# A helical minibinder against a Brassicaceae transposase-like domain

## The starting design and its site

The starting design is an 89-residue minibinder that lays two helices against a Tnp1/En/Spm-like transposase domain-containing protein from Brassicaceae.

Target sequence: MSESTSTSSQHKSTPYQHVKEDKKCKLLDISGENRVVAEGRWSSNNPEQLVHFVPLGHNAVRVWVDVVKVNDTAVWKPTSAIEGMEDAIGTTIAWPEDKVVIF

Starting binder sequence: MSIEEIKEILEIKEIILKNQIEILEILFKILRKIRKLIKKYAEEGDKEAFKIASKLYNELREKTNEFINAAEEEYKEFQKEKKEVEEKQ

A model of the two together, with the target as the first chain:
Amino acid sequence: MSESTSTSSQHKSTPYQHVKEDKKCKLLDISGENRVVAEGRWSSNNPEQLVHFVPLGHNAVRVWVDVVKVNDTAVWKPTSAIEGMEDAIGTTIAWPEDKVVIF
Amino acid sequence: MSIEEIKEILEIKEIILKNQIEILEILFKILRKIRKLIKKYAEEGDKEAFKIASKLYNELREKTNEFINAAEEEYKEFQKEKKEVEEKQ
Repeated sequence: MSESTSTSSQHKSTPYQHVKEDKKCKLLDISGENRVVAEGRWSSNNPEQLVHFVPLGHNAVRVWVDVVKVNDTAVWKPTSAIEGMEDAIGTTIAWPEDKVVIF
Repeated sequence: MSIEEIKEILEIKEIILKNQIEILEILFKILRKIRKLIKKYAEEGDKEAFKIASKLYNELREKTNEFINAAEEEYKEFQKEKKEVEEKQ
């Protein structure tokens, strides 16, 4: 909970979360269905930001994955380490910017 | 420091980065196994095993994220140094 000068009332309940409060977001299905596949926190839209050693790029956002809503959802750019959304729980992935909804 | 000495140091840094990536692959495999145990214990209703596995997952994920952040900083520094050496040749 301590870390930045942020005065968020959010406690340090998750050990993989940084001290700074991030915007909560919903990740929408990118395969054509307009439904929520996961929830998490918006982290960055800087194209140069690394996400597991890969630059984020344009029209993408780095998001923390907190909860998976649709099992067996593939991440946008799978690797052997992170193939499905469940593999991403507690860490960051890249997601298309137009498929991320802040709430 | 000479260009040759700088190149020798960059070779060592490259080996370190390769090994860090291999360690990360192992950590991700371990995290996947723990998540499967969490799912199993949730389905079985074993609340104590679920709590233990969940705590382990969270702790290991946190350390893995810290390792990733550190390795990414080293990767950025390595790329910058490599580019500087290439420009001097």

All structures and outcomes described here are computed, and none comes from an experiment.

At one end of the interface, binder Leu24, Ala71, Glu72 and Tyr75 gather around Phe53 in a target loop, with Phe28 against target His52 and Ala81. At the other, binder Arg32 and Arg35 form salt bridges with target Asp87. Between them, binder Tyr57, Arg61 and Asn65 hydrogen-bond along target Ile89 to Thr91.

Mutations always refer to the binder. Each design is built on, and compared with, the best so far, called the reference.

## The Phe53 loop and the acidic patch

The binder with Asn69Arg/Glu72Pro/Tyr75Ala is predicted to fall far short of the reference, with no reliable pose. Asn69 has no stable contact, but Glu72 hydrogen-bonds to the backbone of target His52 and Phe53, and Tyr75 lies against Phe53. Proline cannot make those bonds and may distort helix 2, while alanine removes a ring; the effects cannot be separated.

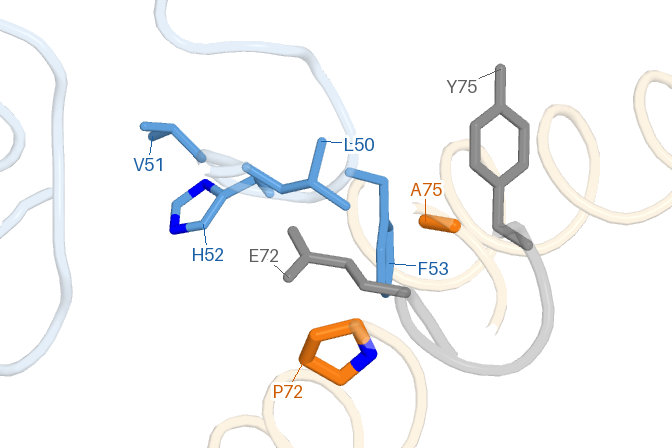
Glu72Pro and Tyr75Ala beside target Leu50 to Phe53, with old side chains gray, new ones orange and target residues blue. Dashes in these pictures mark polar contacts in a single prediction; the text goes by what most predictions agree on, which may be fewer bonds.

The Arg35Lys variant shows sharply reduced predicted binding and cannot be placed with confidence. Arg35, on helix 1, bonds to the backbone of target Glu86 while pairing with Asp87. Lysine keeps the charge, so the longer reach and branched hydrogen-bonding group of arginine probably matter.

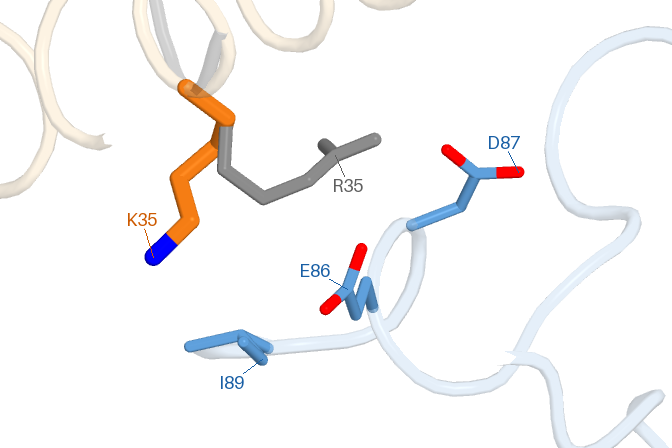
Arg35Lys, overlaid on the reference pose, near target Glu86, Asp87 and Ile89.

If Phe28Gln/Arg61Thr/Glu72Val is introduced, binding is expected to weaken greatly, and no dependable pose emerges. The mutations remove a ring from target His52 and Ala81, along with side chains that bond to the target backbone at Asp87 and Ile89 and in the Phe53 loop. Any of these could be responsible.

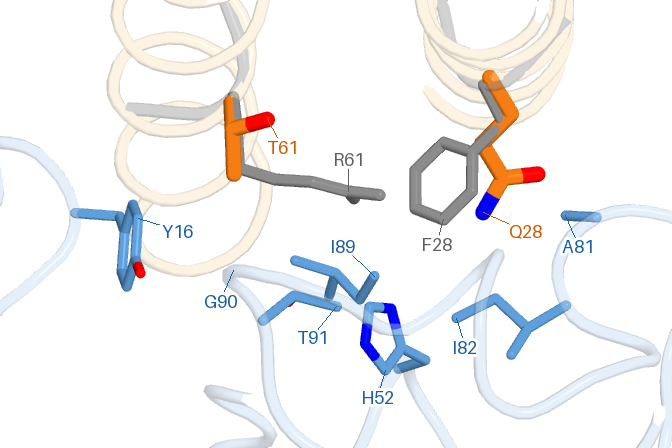
Arg61Thr and Phe28Gln, overlaid on the reference pose, with target His52, Ala81 and Ile89 to Thr91.

Glu72Phe alone gives a large loss in computed affinity and an uncertain placement. Glu72 rests on target Leu50 and Phe53, which might seem to invite an aromatic ring. Its carboxylate, however, can accept hydrogen bonds from the loop backbone, and losing them is a plausible cause.

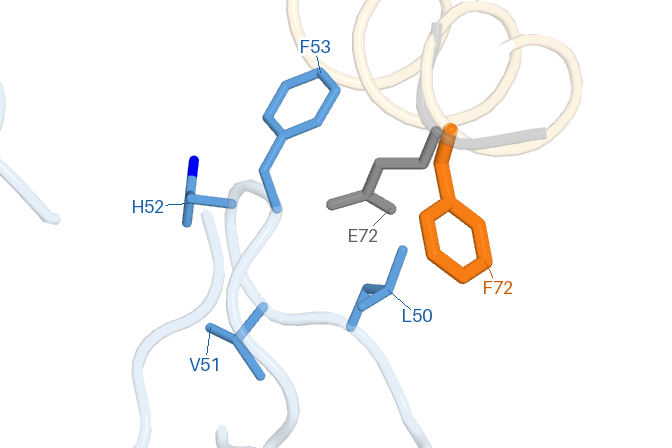
Glu72Phe, overlaid on the reference pose, beside target Leu50 to Phe53.

Relative to the reference, Arg35Lys/Tyr57Ile/Glu72Thr seems to strongly disfavor the modelled complex, leaving the pose unresolved. Isoleucine cannot replace the bond from Tyr57 to the target Ile89 backbone, and threonine is probably too short to reach the loop. Since Arg35Lys is damaging alone, little is learned about either.

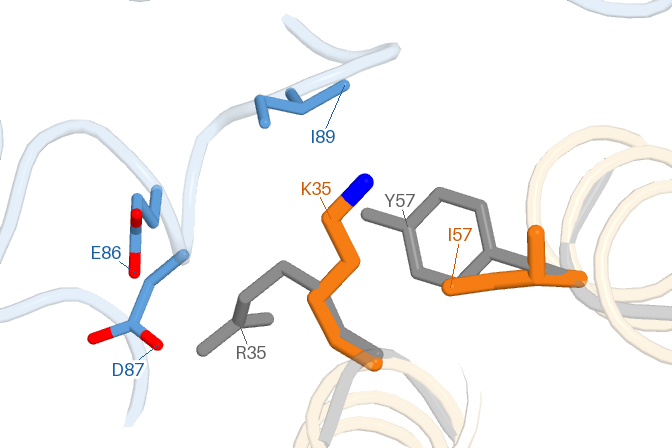
Arg35Lys and Tyr57Ile, overlaid on the reference pose, near target Glu86, Asp87 and Ile89.

## Helix 2 along Ile89 to Thr91

The binder with Arg61His is predicted to underperform the reference badly and has no convincing pose. Arg61 lies across target Gly90 and Thr91 and bonds to the backbone of Asp87 and Ile89. A short, rigid ring may be unable to follow this surface as an extended side chain does.

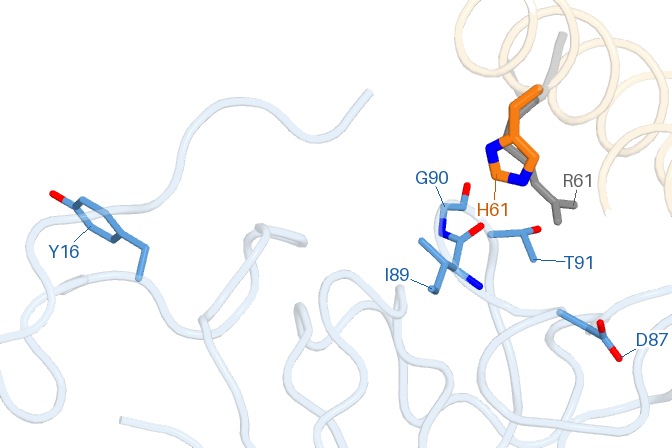
Arg61His near target Asp87 and Ile89 to Thr91.

The Phe28Leu/Tyr57Trp/Asn65Met variant shows reduced predicted binding, in a shifted pose. Leu28 keeps target His52 and Ala81 and adds Ile82, while Trp57 trades a backbone bond for packing on Ile89 and Gly90. Met65 still touches Trp64 and Thr91 but lacks the asparagine's bonds to Gly90 and Thr91. Binder Arg35 also loses its salt bridge, so the added packing apparently fails to repay the polar losses.

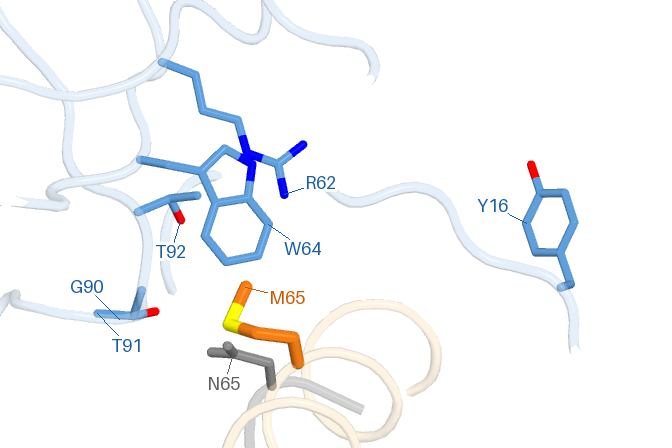
Asn65Met near target Trp64 and Gly90 to Thr92.

With Tyr57Arg, binding is expected to weaken. The bond to target Ile89 disappears, and the arginine finds no lasting partner. Binder Arg35 exchanges its backbone bond to Glu86 for a salt bridge, and Arg61 loses its bond to Asp87. An extra positive charge may unsettle these neighboring arginines.

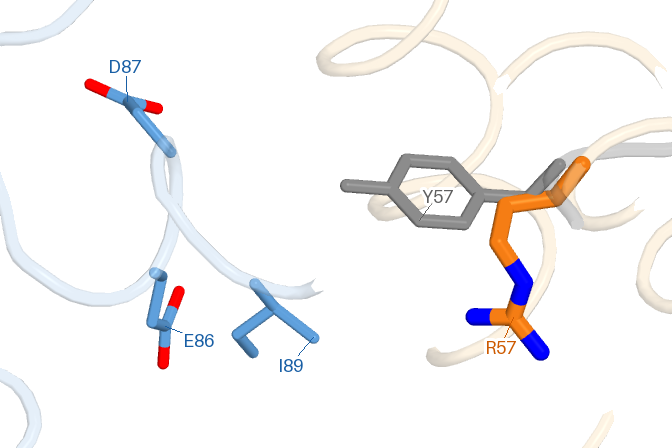
Tyr57Arg near target Glu86, Asp87 and Ile89.

Arg61Lys/Glu62Asp/Glu72Asp brings a large loss in computed affinity, with no trustworthy pose. Glu62 has no regular contact, whereas Arg61 and Glu72 both bond to the target backbone. Every charge is preserved, which suggests that side-chain length and geometry matter in at least one place.

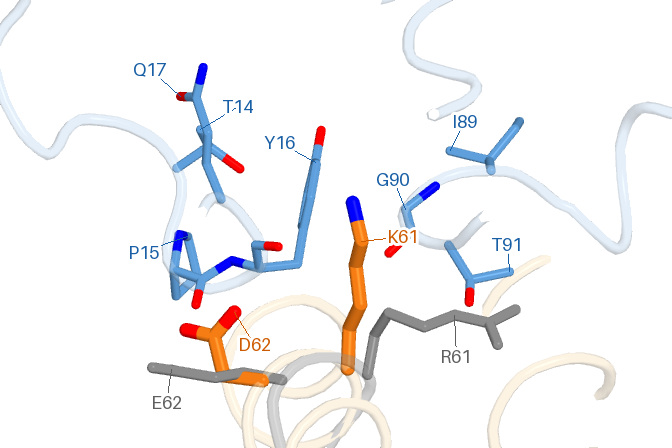
Arg61Lys and Glu62Asp, overlaid on the reference pose, near target Thr14 to Gln17 and Ile89 to Thr91.

## Around Phe53, Thr91 and Asp87

Ala71Trp seems to strongly disfavor complex formation in the predictions, and the binder's position becomes uncertain. Ala71, on helix 2, sits directly against target Phe53. A bulky indole probably takes space that the target's ring needs.

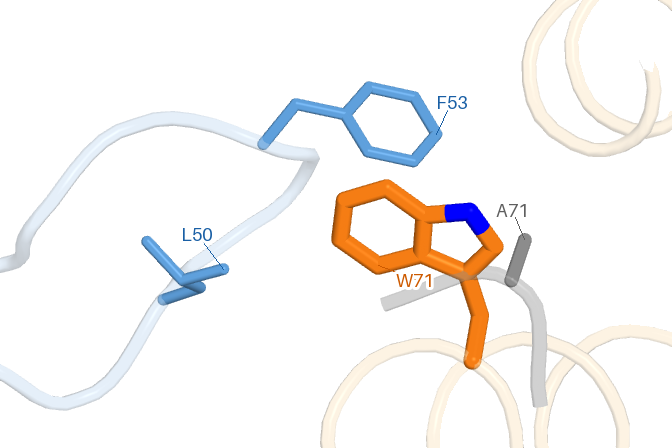
Ala71Trp beside target Leu50 and Phe53.

The binder with Tyr57Val/Arg61Leu/Asn65Tyr is predicted to do far worse than the reference, again without a reliable pose. All the original side chains hydrogen-bond along target Ile89 to Thr91. Valine and leucine cannot do so, and tyrosine may crowd Trp64, though no single mutation can be blamed.

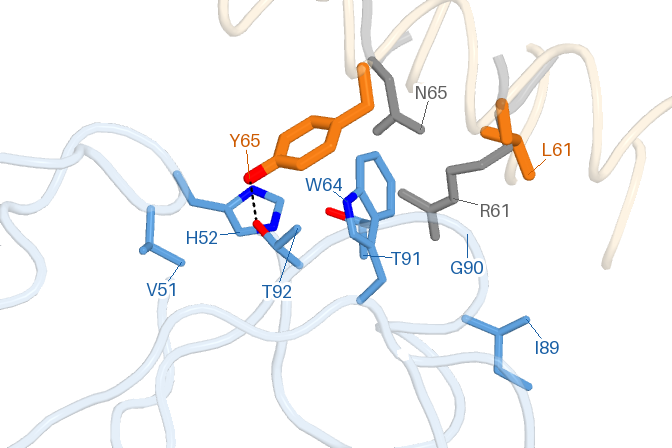
Asn65Tyr and Arg61Leu near target His52, Trp64 and Ile89 to Thr92.

The Arg32Thr variant shows weaker predicted binding. Arg32 reaches from helix 1 to the backbone of target Ser80 and Ala81 and pairs with Asp87, which threonine only grazes. Binder Tyr75 gains contact with Leu50, but this apparently does not make up for a long, positive side chain.

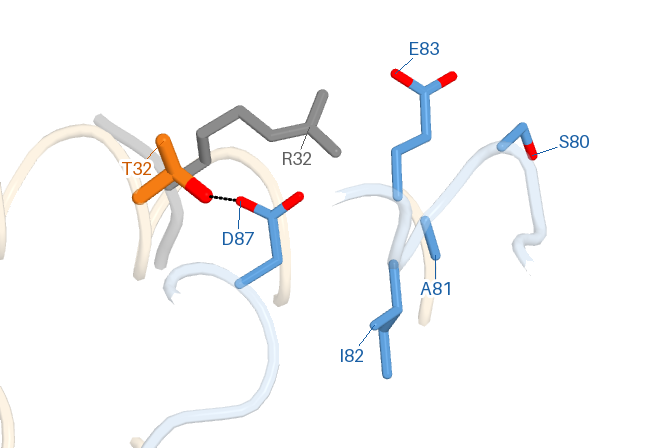
Arg32Thr near target Ser80 to Glu83 and Asp87.

If Ile21Lys is introduced, binding is expected to improve. Ile21, on helix 1, has no persistent contact, whereas lysine reaches target Phe53, plausibly laying its methylene chain against the ring. Binder Glu25 also gains a hydrogen bond to target Ser80. This design becomes the reference.

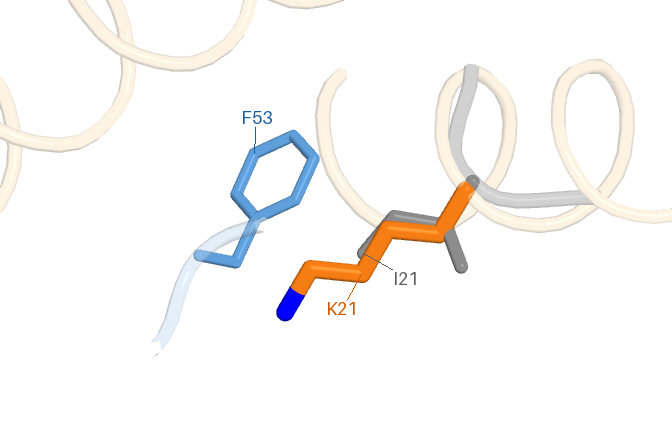
Ile21Lys beside target Phe53.

Lys39Arg/Glu72Lys/Lys76Asn produces a large drop in computed affinity and no settled pose. In the reference, Lys39 pairs with target Glu86 and Lys76 lies on Leu50. Reversing the charge at position 72 removes the acceptor for the loop backbone, a likely cause given Glu72Phe, although the other mutations may contribute.

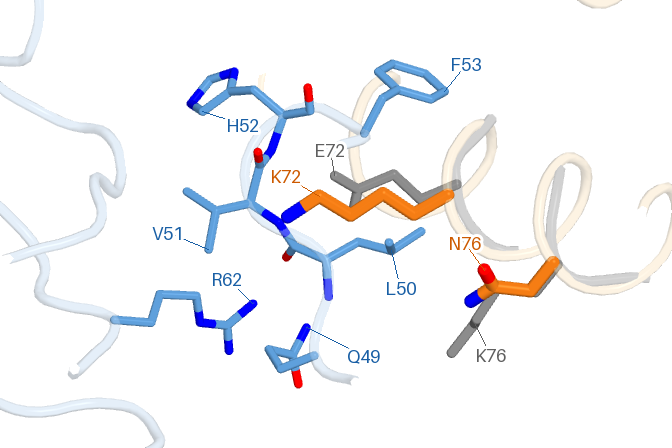
Glu72Lys and Lys76Asn, overlaid on the reference pose, near target Gln49 to Phe53 and Arg62.

## Across His52 and the Ser80 to Thr91 stretch

Relative to the reference, Arg32Lys/Tyr57Phe/Ile68Leu seems to favor the modelled complex. Lys32 gives up the backbone bonds to target Ser80 and Ala81 but keeps the Asp87 salt bridge. Phe57 loses its bond to Ile89 and only brushes it. Leu68 settles against His52 and Phe53, which isoleucine hardly reaches.

Elsewhere, binder Phe28 moves from Ala81 to Thr91, Lys29 meets Ala81, Arg35 meets Ile89, and Arg61 loses its backbone bonds. Better packing may outweigh the lost hydrogen bonds, but no mutation can be credited alone. All three are carried forward.

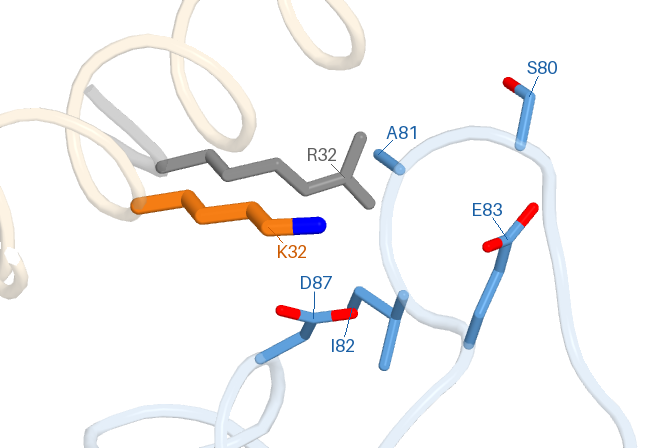
Arg32Lys near target Ser80 to Glu83 and Asp87.

The binder with Arg61Met is predicted to outbind this new reference, and replaces it. Arg61 by now only rests on target Gly90, whereas methionine covers Gly90 and Thr91. Binder Phe28 gains Ile82, and Arg35 loses its packing on Glu86. With the arginine's bonds already gone, a flexible nonpolar chain plausibly fits better; it might not have done so in the starting design.

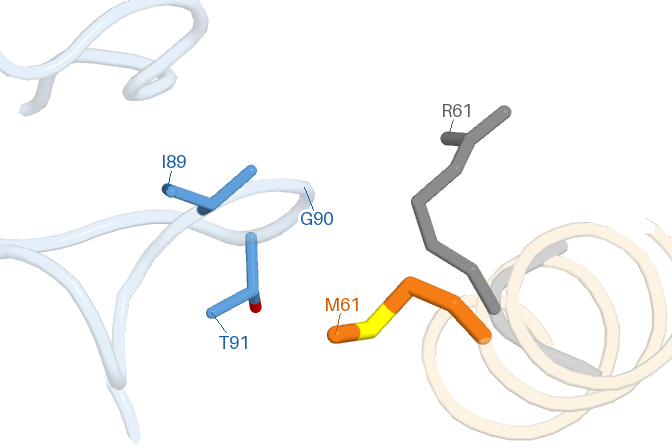
Arg61Met beside target Ile89 to Thr91.

The Glu25Asp/Ser54Thr/Lys83Ala variant shows essentially unchanged predicted binding. Asp25 preserves the hydrogen bond to target Ser80, and positions 54 and 83 on helix 2 have no stable contact before or after. The reference is retained.

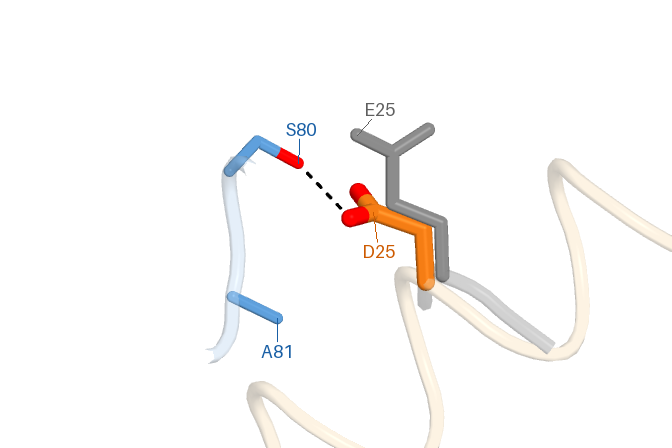
Glu25Asp beside target Ser80 and Ala81.

## What the target wants from a binder

The best design carries Ile21Lys/Arg32Lys/Tyr57Phe/Arg61Met/Ile68Leu. It is predicted to bind far better than the start, with a confidently modelled interface.

Final binder sequence: MSIEEIKEILEIKEIILKNQKEILEILFKILKKIRKLIKKYAEEGDKEAFKIASKLFNELMEKTNEFLNAAEEEYKEFQKEKKEVEEKQ

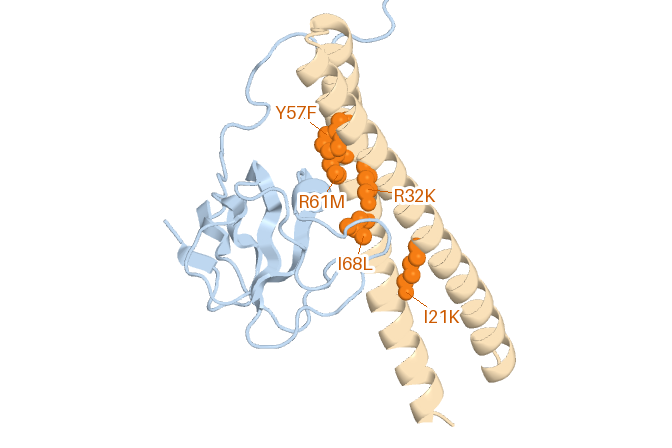
The final complex, with the target pale blue, the binder pale orange and side chains that differ from the start as orange spheres.

The predictions favor enclosing target Phe53 with binder Lys21, Leu24, Leu68 and Tyr75, with a small residue at 71 and Phe28 against neighboring His52. Glutamate at 72 appears central, bonding to the loop backbone; every design that replaces it fares far worse.

Opposite target Glu86 and Asp87, they favor long, positive side chains: lysine or arginine at 32, arginine specifically at 35, and the retained Lys39. Along Gly90 and Thr91, the preferred arrangement has Asn65 making hydrogen bonds and methionine at 61, at least once Lys32, Phe57 and Leu68 are present. Position 57 appears to accept tyrosine or phenylalanine, and position 25 either acidic residue.

The predictions argue against bulk at 71, histidine at 61, arginine at 57 and a short neutral residue at 32, and against assuming that a mutation is safe because it preserves charge.